The surface this nanobody covers is a patch of helix and loop on peptide deformylase from Hyphomicrobiales, an enzyme that removes the formyl group from newly made proteins. All the structures and binding effects described here come from computation, and none has been measured.

The target sequence, which may be one domain of the protein, is: MELHYLTPQIRTATKNGKAARKVLGEDLARSFHSLIADMRGAMFLGEVPGKPIVQETGGTIWLNYPLGVSAVLEVEPIGAGDVDGNNWPNVHRVKILRILNNGAVLA

The starting nanobody is: QVQLVESGGGLVRTGGSLRLSCAASGSTSGIIATKWYRQAPGLQREWIATIFSNGNKYYASSVEGRFTGSRENEETVYLYLNNLEPEDTAVYYCEVFVRSHDRFYWGQGTQVTVSS

Structure prediction before any mutation:
Amino acid sequence: MELHYLTPQIRTATKNGKAARKVLGEDLARSFHSLIADMRGAMFLGEVPGKPIVQETGGTIWLNYPLGVSAVLEVEPIGAGDVDGNNWPNVHRVKILRILNNGAVLA
Amino acid sequence: QVQLVESGGGLVRTGGSLRLSCAASGSTSGIIATKWYRQAPGLQREWIATIFSNGNKYYASSVEGRFTGSRENEETVYLYLNNLEPEDTAVYYCEVFVRSHDRFYWGQGTQVTVSS
């Protein structure tokens, strides 16, 4: 899939293993890059292994992918039209938003 | 239900090679990707490779260039381990996610031991 990035910080963490380890630590960086590999290799978001939690506010949808006990990767599915709880698996673009641990933004 | 069985582990010398296999059985339709992990004693499992049904392959930096994955068919994936070092000593696991089951499945692992 095509990946977009919310911030330069999350883009750097996605593309640079050393930078990710510095910000996230070894274990979380490894989990994060495993999930990024899944997203890059999948043709549609629904093919990405995992059980994301679907979040919705004001008609906007995003997904929380677990990265460990207390951390999540937030992503926004990007479609040609409106994306909802029924059609998000069919998108072929995502925006990598941020990594949270216990609710605190790490990147 | 899906059962995974890893095989092909063993004892090899530094610089040696092994071929691991991951065989899935049961309700295996809809396996999109097979992931390989390893776990050394006292450490967390380390992701090392992902092999997609479409042929795409991704590797952790620790093994890239030395390990190669290939898909034989929907149920069987190989991992070729080359230029093995003592630090590669671990139990090697495969994992699949089956979307229709909304569930991850793991094998029991196969031991790889690399002697100096």
């Amino acid at each position: 899939m095509e990946l977009h990035y919310l911030t330069p910080q999350i883009r750097t963490a996605t593309k640079n293993g050393k930078a990710a380890r510095k910000v996230l630590g070894e274990d979380l960086a490894r989990s994060f890059h495993s999930l990024i590999a899944d997203m890059r290799g999948a043709m549609f978001l629904g093919e990405v292994p995992g059980k994301p939690i679907v979040q919705e506010t004001g008609g906007t949808i995003w997904l929380n992918y677990p990265l460990g006990v207390s951390a999540v990767l937030e992503v926004e599915p990007i479609g040609a039209g409106d994306v909802d709880g029924n059609n998000w698996p069919n998108v072929h673009r995502v925006k990598i938003l941020r990594i949270l641990n216990n609710g605190a933004v790490l990147a | 239900q899906v059962q995974l069985v890893e095989s092909g582990g063993g004892l090899v010398r530094t610089g040696g090679s092994l071929r691991l296999s991951c065989a899935a059985s049961g309700s295996t339709s809809g396996i999109i990707a097979t992931k390989w992990y390893r776990q050394a004693p006292g450490l967390q499992r380390e992701w090392i490779a992902t092999i997609f049904s479409n042929g795409n392959k991704y590797y952790a930096s620790s093994v890239e260039g030395r390990f190669t994955g290939s898909r034989e068919n929907e149920e069987t994936v190989y991992l070729y381990l080359n230029n093995l070092e003592p630090e590669d000593t671990a139990v090697y696991y495969c994992e699949v996610f089956v979307r229709s089951h909304d569930r991850f499945y793991w094998g029991q692992g196969t031991q790889v031991t690399v002697s100096s």

Residues are numbered sequentially along each chain, with no antibody numbering scheme. Each variant makes one swap in the working design, the best sequence so far. That is initially the starting nanobody, which the modelling cannot place on the target with confidence.

## Variant 1: position 54

Relative to the working design, swapping asparagine 54 to threonine in CDR2 makes the nanobody a poorer predicted binder. Threonine keeps a polar group but trades an amide for a hydroxyl on a branched side chain. Neither version settles reliably on the target, so no particular contact can be blamed, and Asn54 stays.

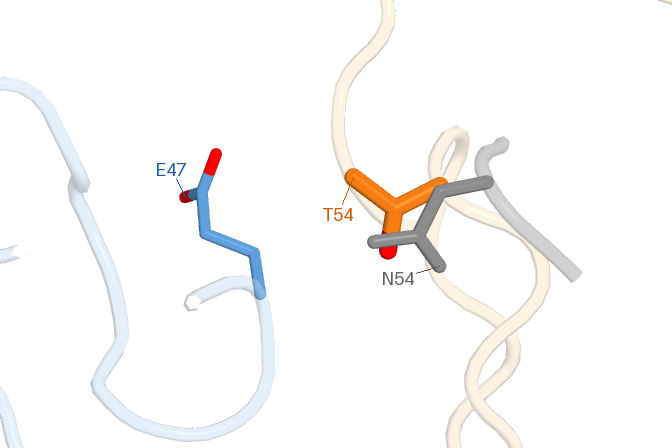
Asparagine 54 to threonine near target Glu47, with the old binder laid onto the new pose, the old side chain gray, the new one orange and target residues blue. Here and below, any dashes link polar atoms that lie close in one sampled model; a bond that most other predictions lack is treated as absent in the text.

## Variant 2: position 99

Changing arginine 99 to lysine in CDR3 impairs predicted binding. The positive charge survives, but a flat guanidinium group with several hydrogen-bond donors becomes a compact amine. The binding geometry is uncertain both before and after, so the cause remains open. The working design keeps Arg99.

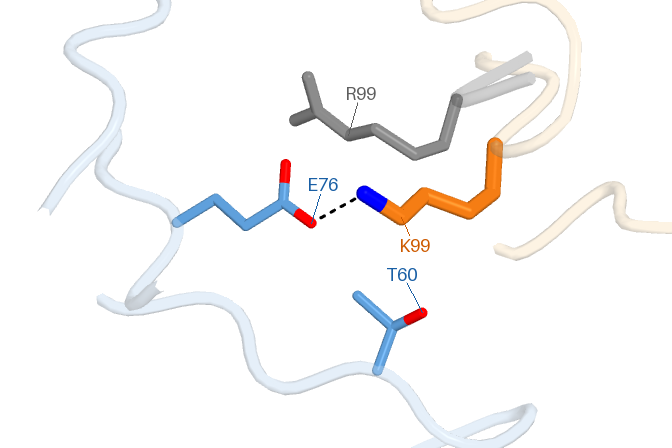
Arginine 99 to lysine with target Thr60 and Glu76, the old binder laid onto the new pose.

## Variant 3: position 99

With arginine 99 to tyrosine, computed affinity is compromised. This swap replaces the charge with an aromatic ring and a hydroxyl, again without yielding a trustworthy complex. Since lysine also falls short, loss of charge cannot be the whole story at this position. Arg99 remains.

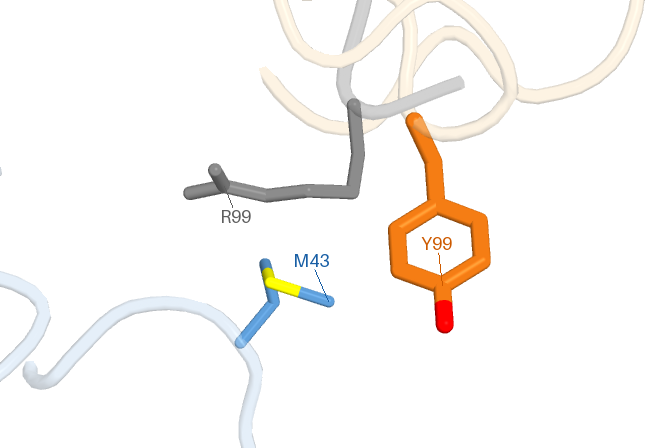
Arginine 99 to tyrosine with target Met43, the old binder laid onto the new pose.

## Variant 4: position 97

Swapping phenylalanine 97 to tyrosine in CDR3 gives a poorer binder in the predictions. The only addition is a hydroxyl, which generally needs a hydrogen-bond partner if it becomes buried. Without a dependable placement, we cannot tell whether that matters here. Phe97 is retained.

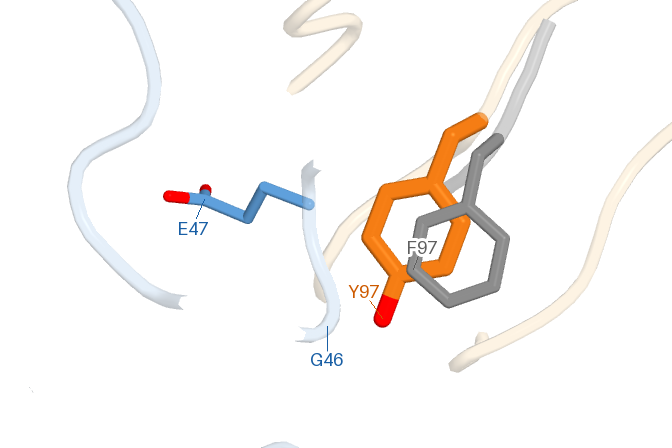
Phenylalanine 97 to tyrosine with target Gly46 and Glu47, the old binder laid onto the new pose.

## Variant 5: position 35

Introduced into the working design, lysine 35 to arginine in CDR1 weakens modelled binding. Both residues are positive, but arginine is bulkier and makes hydrogen bonds in a different geometry. Neither model is secure enough to reveal a partner on the target, and Lys35 stays.

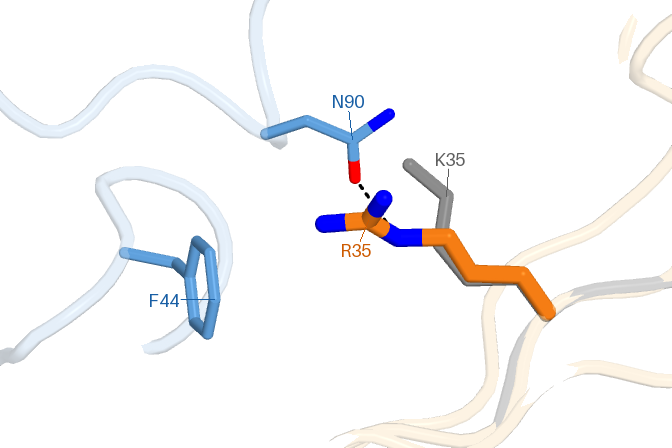
Lysine 35 to arginine with target Phe44 and Asn90, the old binder laid onto the new pose.

## Variant 6: position 32

For isoleucine 32 to leucine in CDR1, expected affinity is reduced. The side chain keeps its size and hydrophobic character, with its branch moved farther from the backbone. The nanobody still lacks a clear position on the target, so contacts offer no explanation. The swap is dropped.

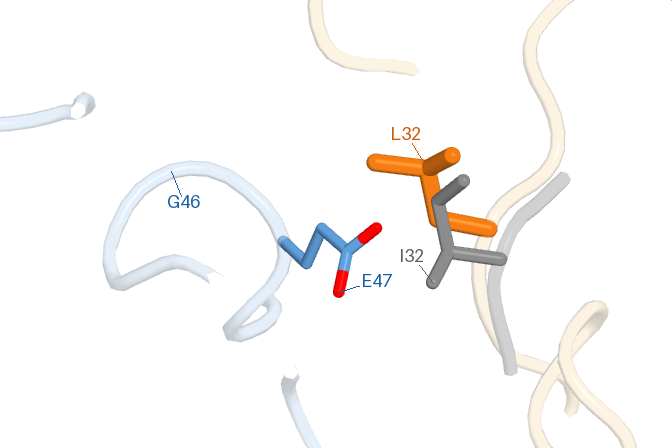
Isoleucine 32 to leucine, shown with target Gly46 and Glu47.

## Variant 7: position 97

Compared with the working design, phenylalanine 97 to leucine makes a weaker predicted binder. Leucine is still hydrophobic but lacks the broad, flat ring. Taken with the tyrosine result, this suggests a preference for phenylalanine itself, although both comparisons rest on uncertain structures. Phe97 stays.

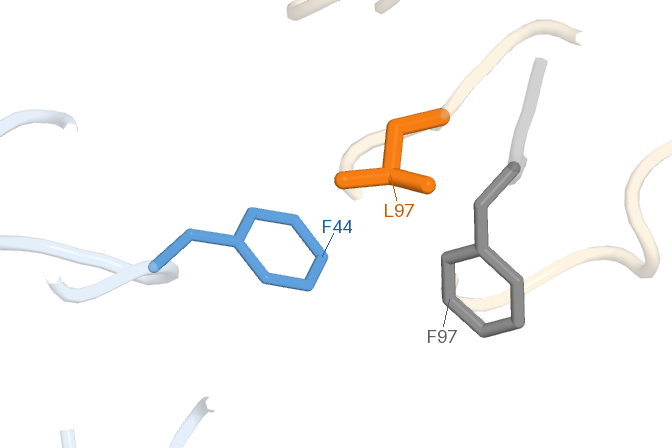
Phenylalanine 97 to leucine with target Phe44, the old binder laid onto the new pose.

## Variant 8: position 35

The change of lysine 35 to glutamate impairs computed binding. It reverses the charge, yet arginine preserves that charge and also does worse, so simple electrostatics cannot account for both. No reliable binding mode emerges, and the working design is unchanged.

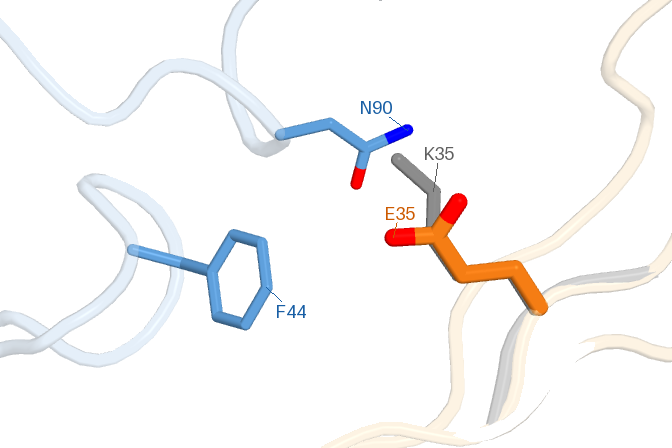
Lysine 35 to glutamate with target Phe44 and Asn90, the old binder laid onto the new pose.

## Variant 9: position 102

Predicted affinity falls with aspartate 102 to valine in CDR3. A small acidic residue becomes a branched hydrophobic one, which would usually need a nonpolar surface to rest against. The models are too uncertain to show what either residue meets. Asp102 is kept.

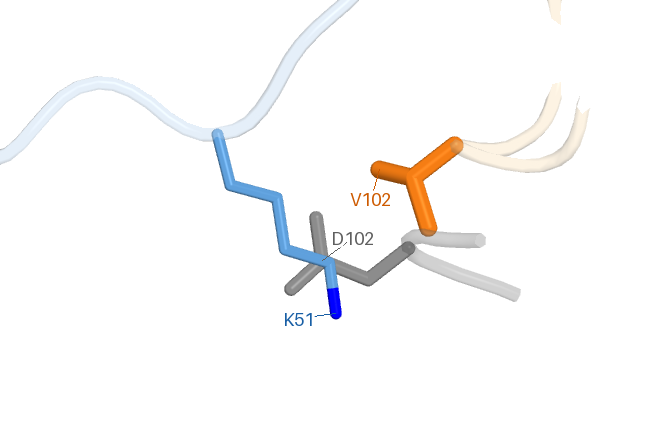
Aspartate 102 to valine, shown with target Lys51.

## Variant 10: position 35

Swapping lysine 35 to asparagine leaves the nanobody a poorer modelled binder. Asparagine is shorter and neutral, and the placement remains unresolved. Positive, negative and neutral replacements have now all trailed lysine, which may mean that its reach and charge matter together. Lys35 remains.

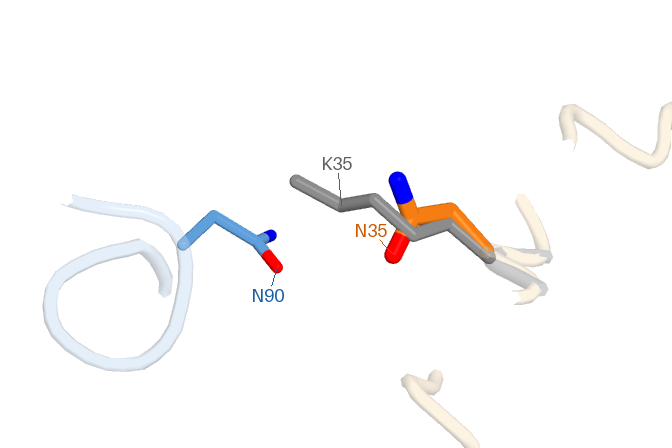
Lysine 35 to asparagine with target Asn90, the old binder laid onto the new pose.

## Variant 11: position 99

In the working design, arginine 99 to phenylalanine hurts predicted binding. The ring offers packing surface but no side-chain hydrogen-bond donors. With the complex still poorly defined, we can say only that arginine is preferred to lysine and to both aromatics tried, so it stays.

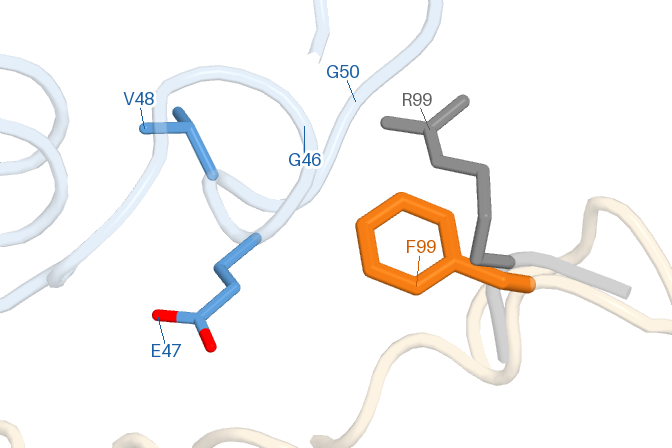
Arginine 99 to phenylalanine, shown with target Gly46, Glu47, Val48 and Gly50.

## Variant 12: position 58

With tyrosine 58 to methionine in CDR2, predicted affinity is greatly improved. The tyrosine version has no dependable placement, whereas this variant settles onto the target with Met58 against target Ala37 and Gly41.

These helical residues have a methyl group and no side chain, respectively, so they present a shallow surface close to the backbone. A flexible, nonpolar methionine can plausibly follow that surface where a rigid tyrosine ring fits less easily. That is an inference, since there is no reliable tyrosine complex to compare. Met58 joins the working design.

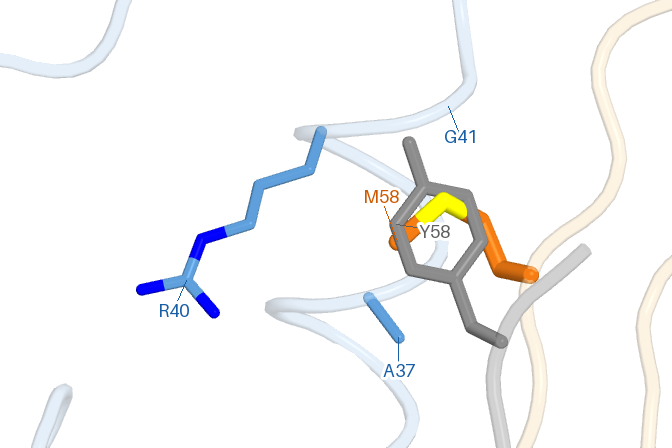
Tyrosine 58 to methionine, shown with target Ala37, Arg40 and Gly41.

## Variant 13: position 32

Relative to the Met58 working design, isoleucine 32 to histidine makes a far better predicted binder. Both side chains lie against target Glu47. Elsewhere, binder Arg99 gains packing against target Gly46, while binder Gln44, in the framework, loses its hydrogen bond to target Asp27.

A polar imidazole ring may be a better neighbour for glutamate than a purely hydrocarbon side chain, which would also fit the earlier lack of benefit from leucine. However, no new hydrogen bond or salt bridge appears at His32, and the contacts explain the size of the gain only in part. His32 is carried forward alongside Met58.

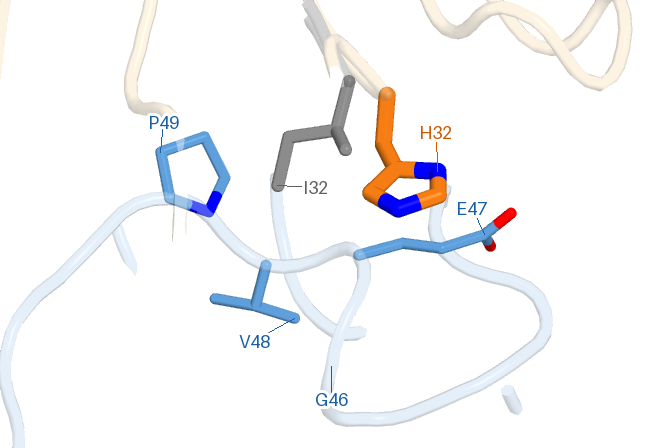
Isoleucine 32 to histidine, shown with target Gly46, Glu47, Val48 and Pro49.

## Variant 14: position 97

Swapped into the working design, phenylalanine 97 to aspartate severely impairs modelled binding. Phe97 rests on the target loop at Pro49, Gly50 and Lys51, and with aspartate the nanobody no longer has a credible placement at all.

An acid might look attractive near a lysine, but proline, glycine and the hydrocarbon stem of lysine offer a surface well suited to a ring. With tyrosine and leucine also unfavourable in the starting sequence, the position seems to need something both flat and nonpolar. Phe97 stays.

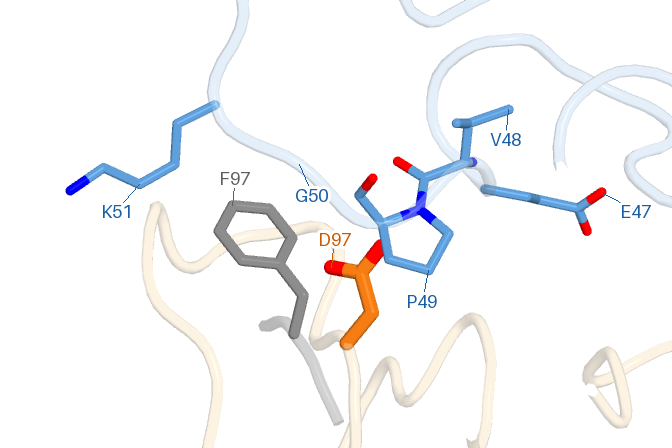
Phenylalanine 97 to aspartate with target residues Glu47 through Lys51, the variant laid onto the earlier design's pose.

## Variant 15: position 54

For asparagine 54 to aspartate, computed affinity is heavily compromised. Asn54 hydrogen-bonds to the backbone of target Gly41 and to target Glu47, and it packs against target Met43. Asp54 keeps only the Met43 contact. Binder Asn56 also loses its packing on target Gly41, and the return of the bond between binder Gln44 and target Asp27 does not compensate.

The two side chains have nearly the same shape, but aspartate lacks the amide's donor hydrogens and brings negative charge close to a glutamate. Threonine, which can donate, also did worse earlier, so the amide's reach and geometry probably matter too. Asn54 is retained.

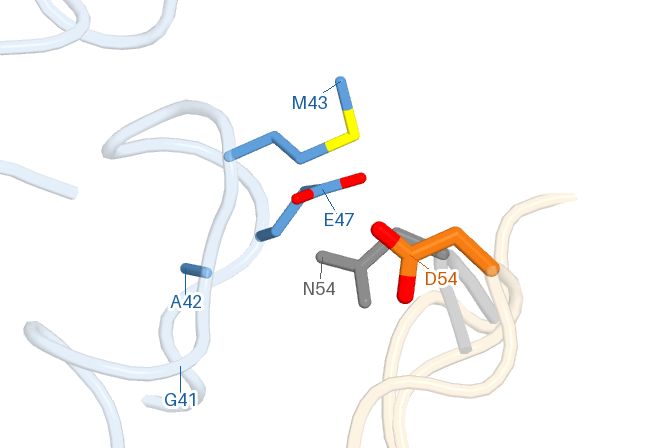
Asparagine 54 to aspartate, shown with target Gly41, Ala42, Met43 and Glu47.

## Variant 16: position 56

Against the working design, asparagine 56 to leucine in CDR2 makes a much poorer predicted binder. Asn56 lies against target Gly41 and hydrogen-bonds to its backbone. With leucine, the modelled complex becomes unreliable. Leucine is similar in size but cannot make that side-chain bond, so it likely covers a polar backbone group without satisfying it. The working design keeps Asn56.

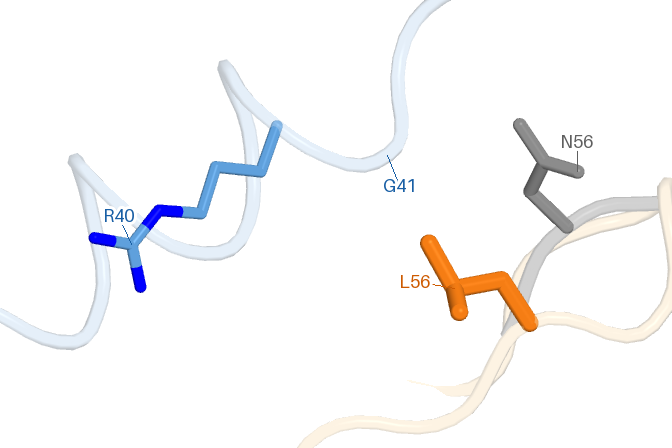
Asparagine 56 to leucine, shown with target Arg40 and Gly41.

## Variant 17: position 102

Changing aspartate 102 to tryptophan leaves predicted binding essentially unaltered. Asp102 only grazes target Lys51. Trp102 packs against target Lys51 and Pro52 and makes a backbone hydrogen bond to Lys51, but binder Arg99 loses its bond to the backbone of target Gly50. The gain and the loss may roughly cancel, a reminder to look beyond the swapped residue. Asp102 stays.

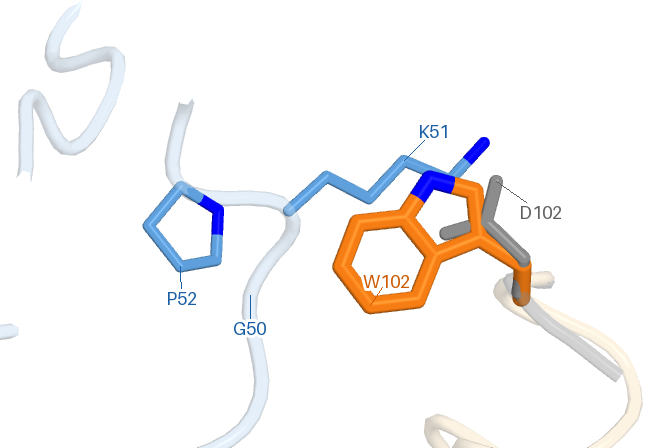
Aspartate 102 to tryptophan, shown with target Gly50, Lys51 and Pro52.

## The resulting design

The best design overall combines tyrosine 58 to methionine with isoleucine 32 to histidine. It is predicted to bind far better than the starting nanobody, and its interface is modelled with confidence.

Its sequence is: QVQLVESGGGLVRTGGSLRLSCAASGSTSGIHATKWYRQAPGLQREWIATIFSNGNKMYASSVEGRFTGSRENEETVYLYLNNLEPEDTAVYYCEVFVRSHDRFYWGQGTQVTVSS

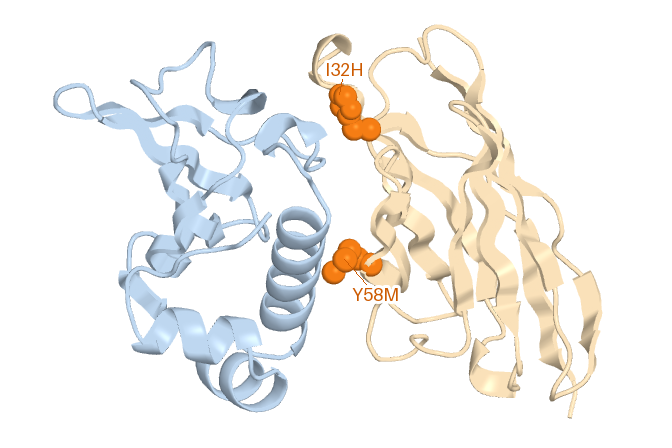
The final complex, with the target pale blue, the binder pale orange and the side chains that differ from the start as orange spheres.

## What this target wants

Along the target helix, the predictions favour nonpolar packing beside well-placed polar groups. Flexible Met58 of the binder covers target Ala37 and Gly41, and Lys35 forms a salt bridge with target Asp38 and a hydrogen bond to target Ser34. Binder Trp47, Thr50 and Phe52 complete this region, with Thr50 hydrogen-bonding to target Asp38, though these positions go untested.

Around target Gly41 and Glu47, the models favour neutral polar side chains. Binder Asn54 and Asn56 both bond to the Gly41 backbone, Asn54 also reaches Glu47, and histidine at binder position 32 outperforms isoleucine beside that glutamate.

On the following loop, they favour a plain aromatic ring at binder position 97, over target Pro49, Gly50 and Lys51, with binder Ala33 and Phe104 packing on the same loop. Binder Arg99 hydrogen-bonds to the backbone of target Gly46, Val48 and Gly50, which probably explains why arginine suits that position.

The clearest predicted penalties come from aspartate at binder position 54 or 97 and leucine at 56. Replacing Lys35 or Arg99 also looks unfavourable, even with the charge preserved, though that evidence comes from uncertain structures. Extra bulk at position 102 brings no predicted benefit. Overall, the predictions favour covering the target's small residues closely while keeping hydrogen-bond partners for its exposed backbone.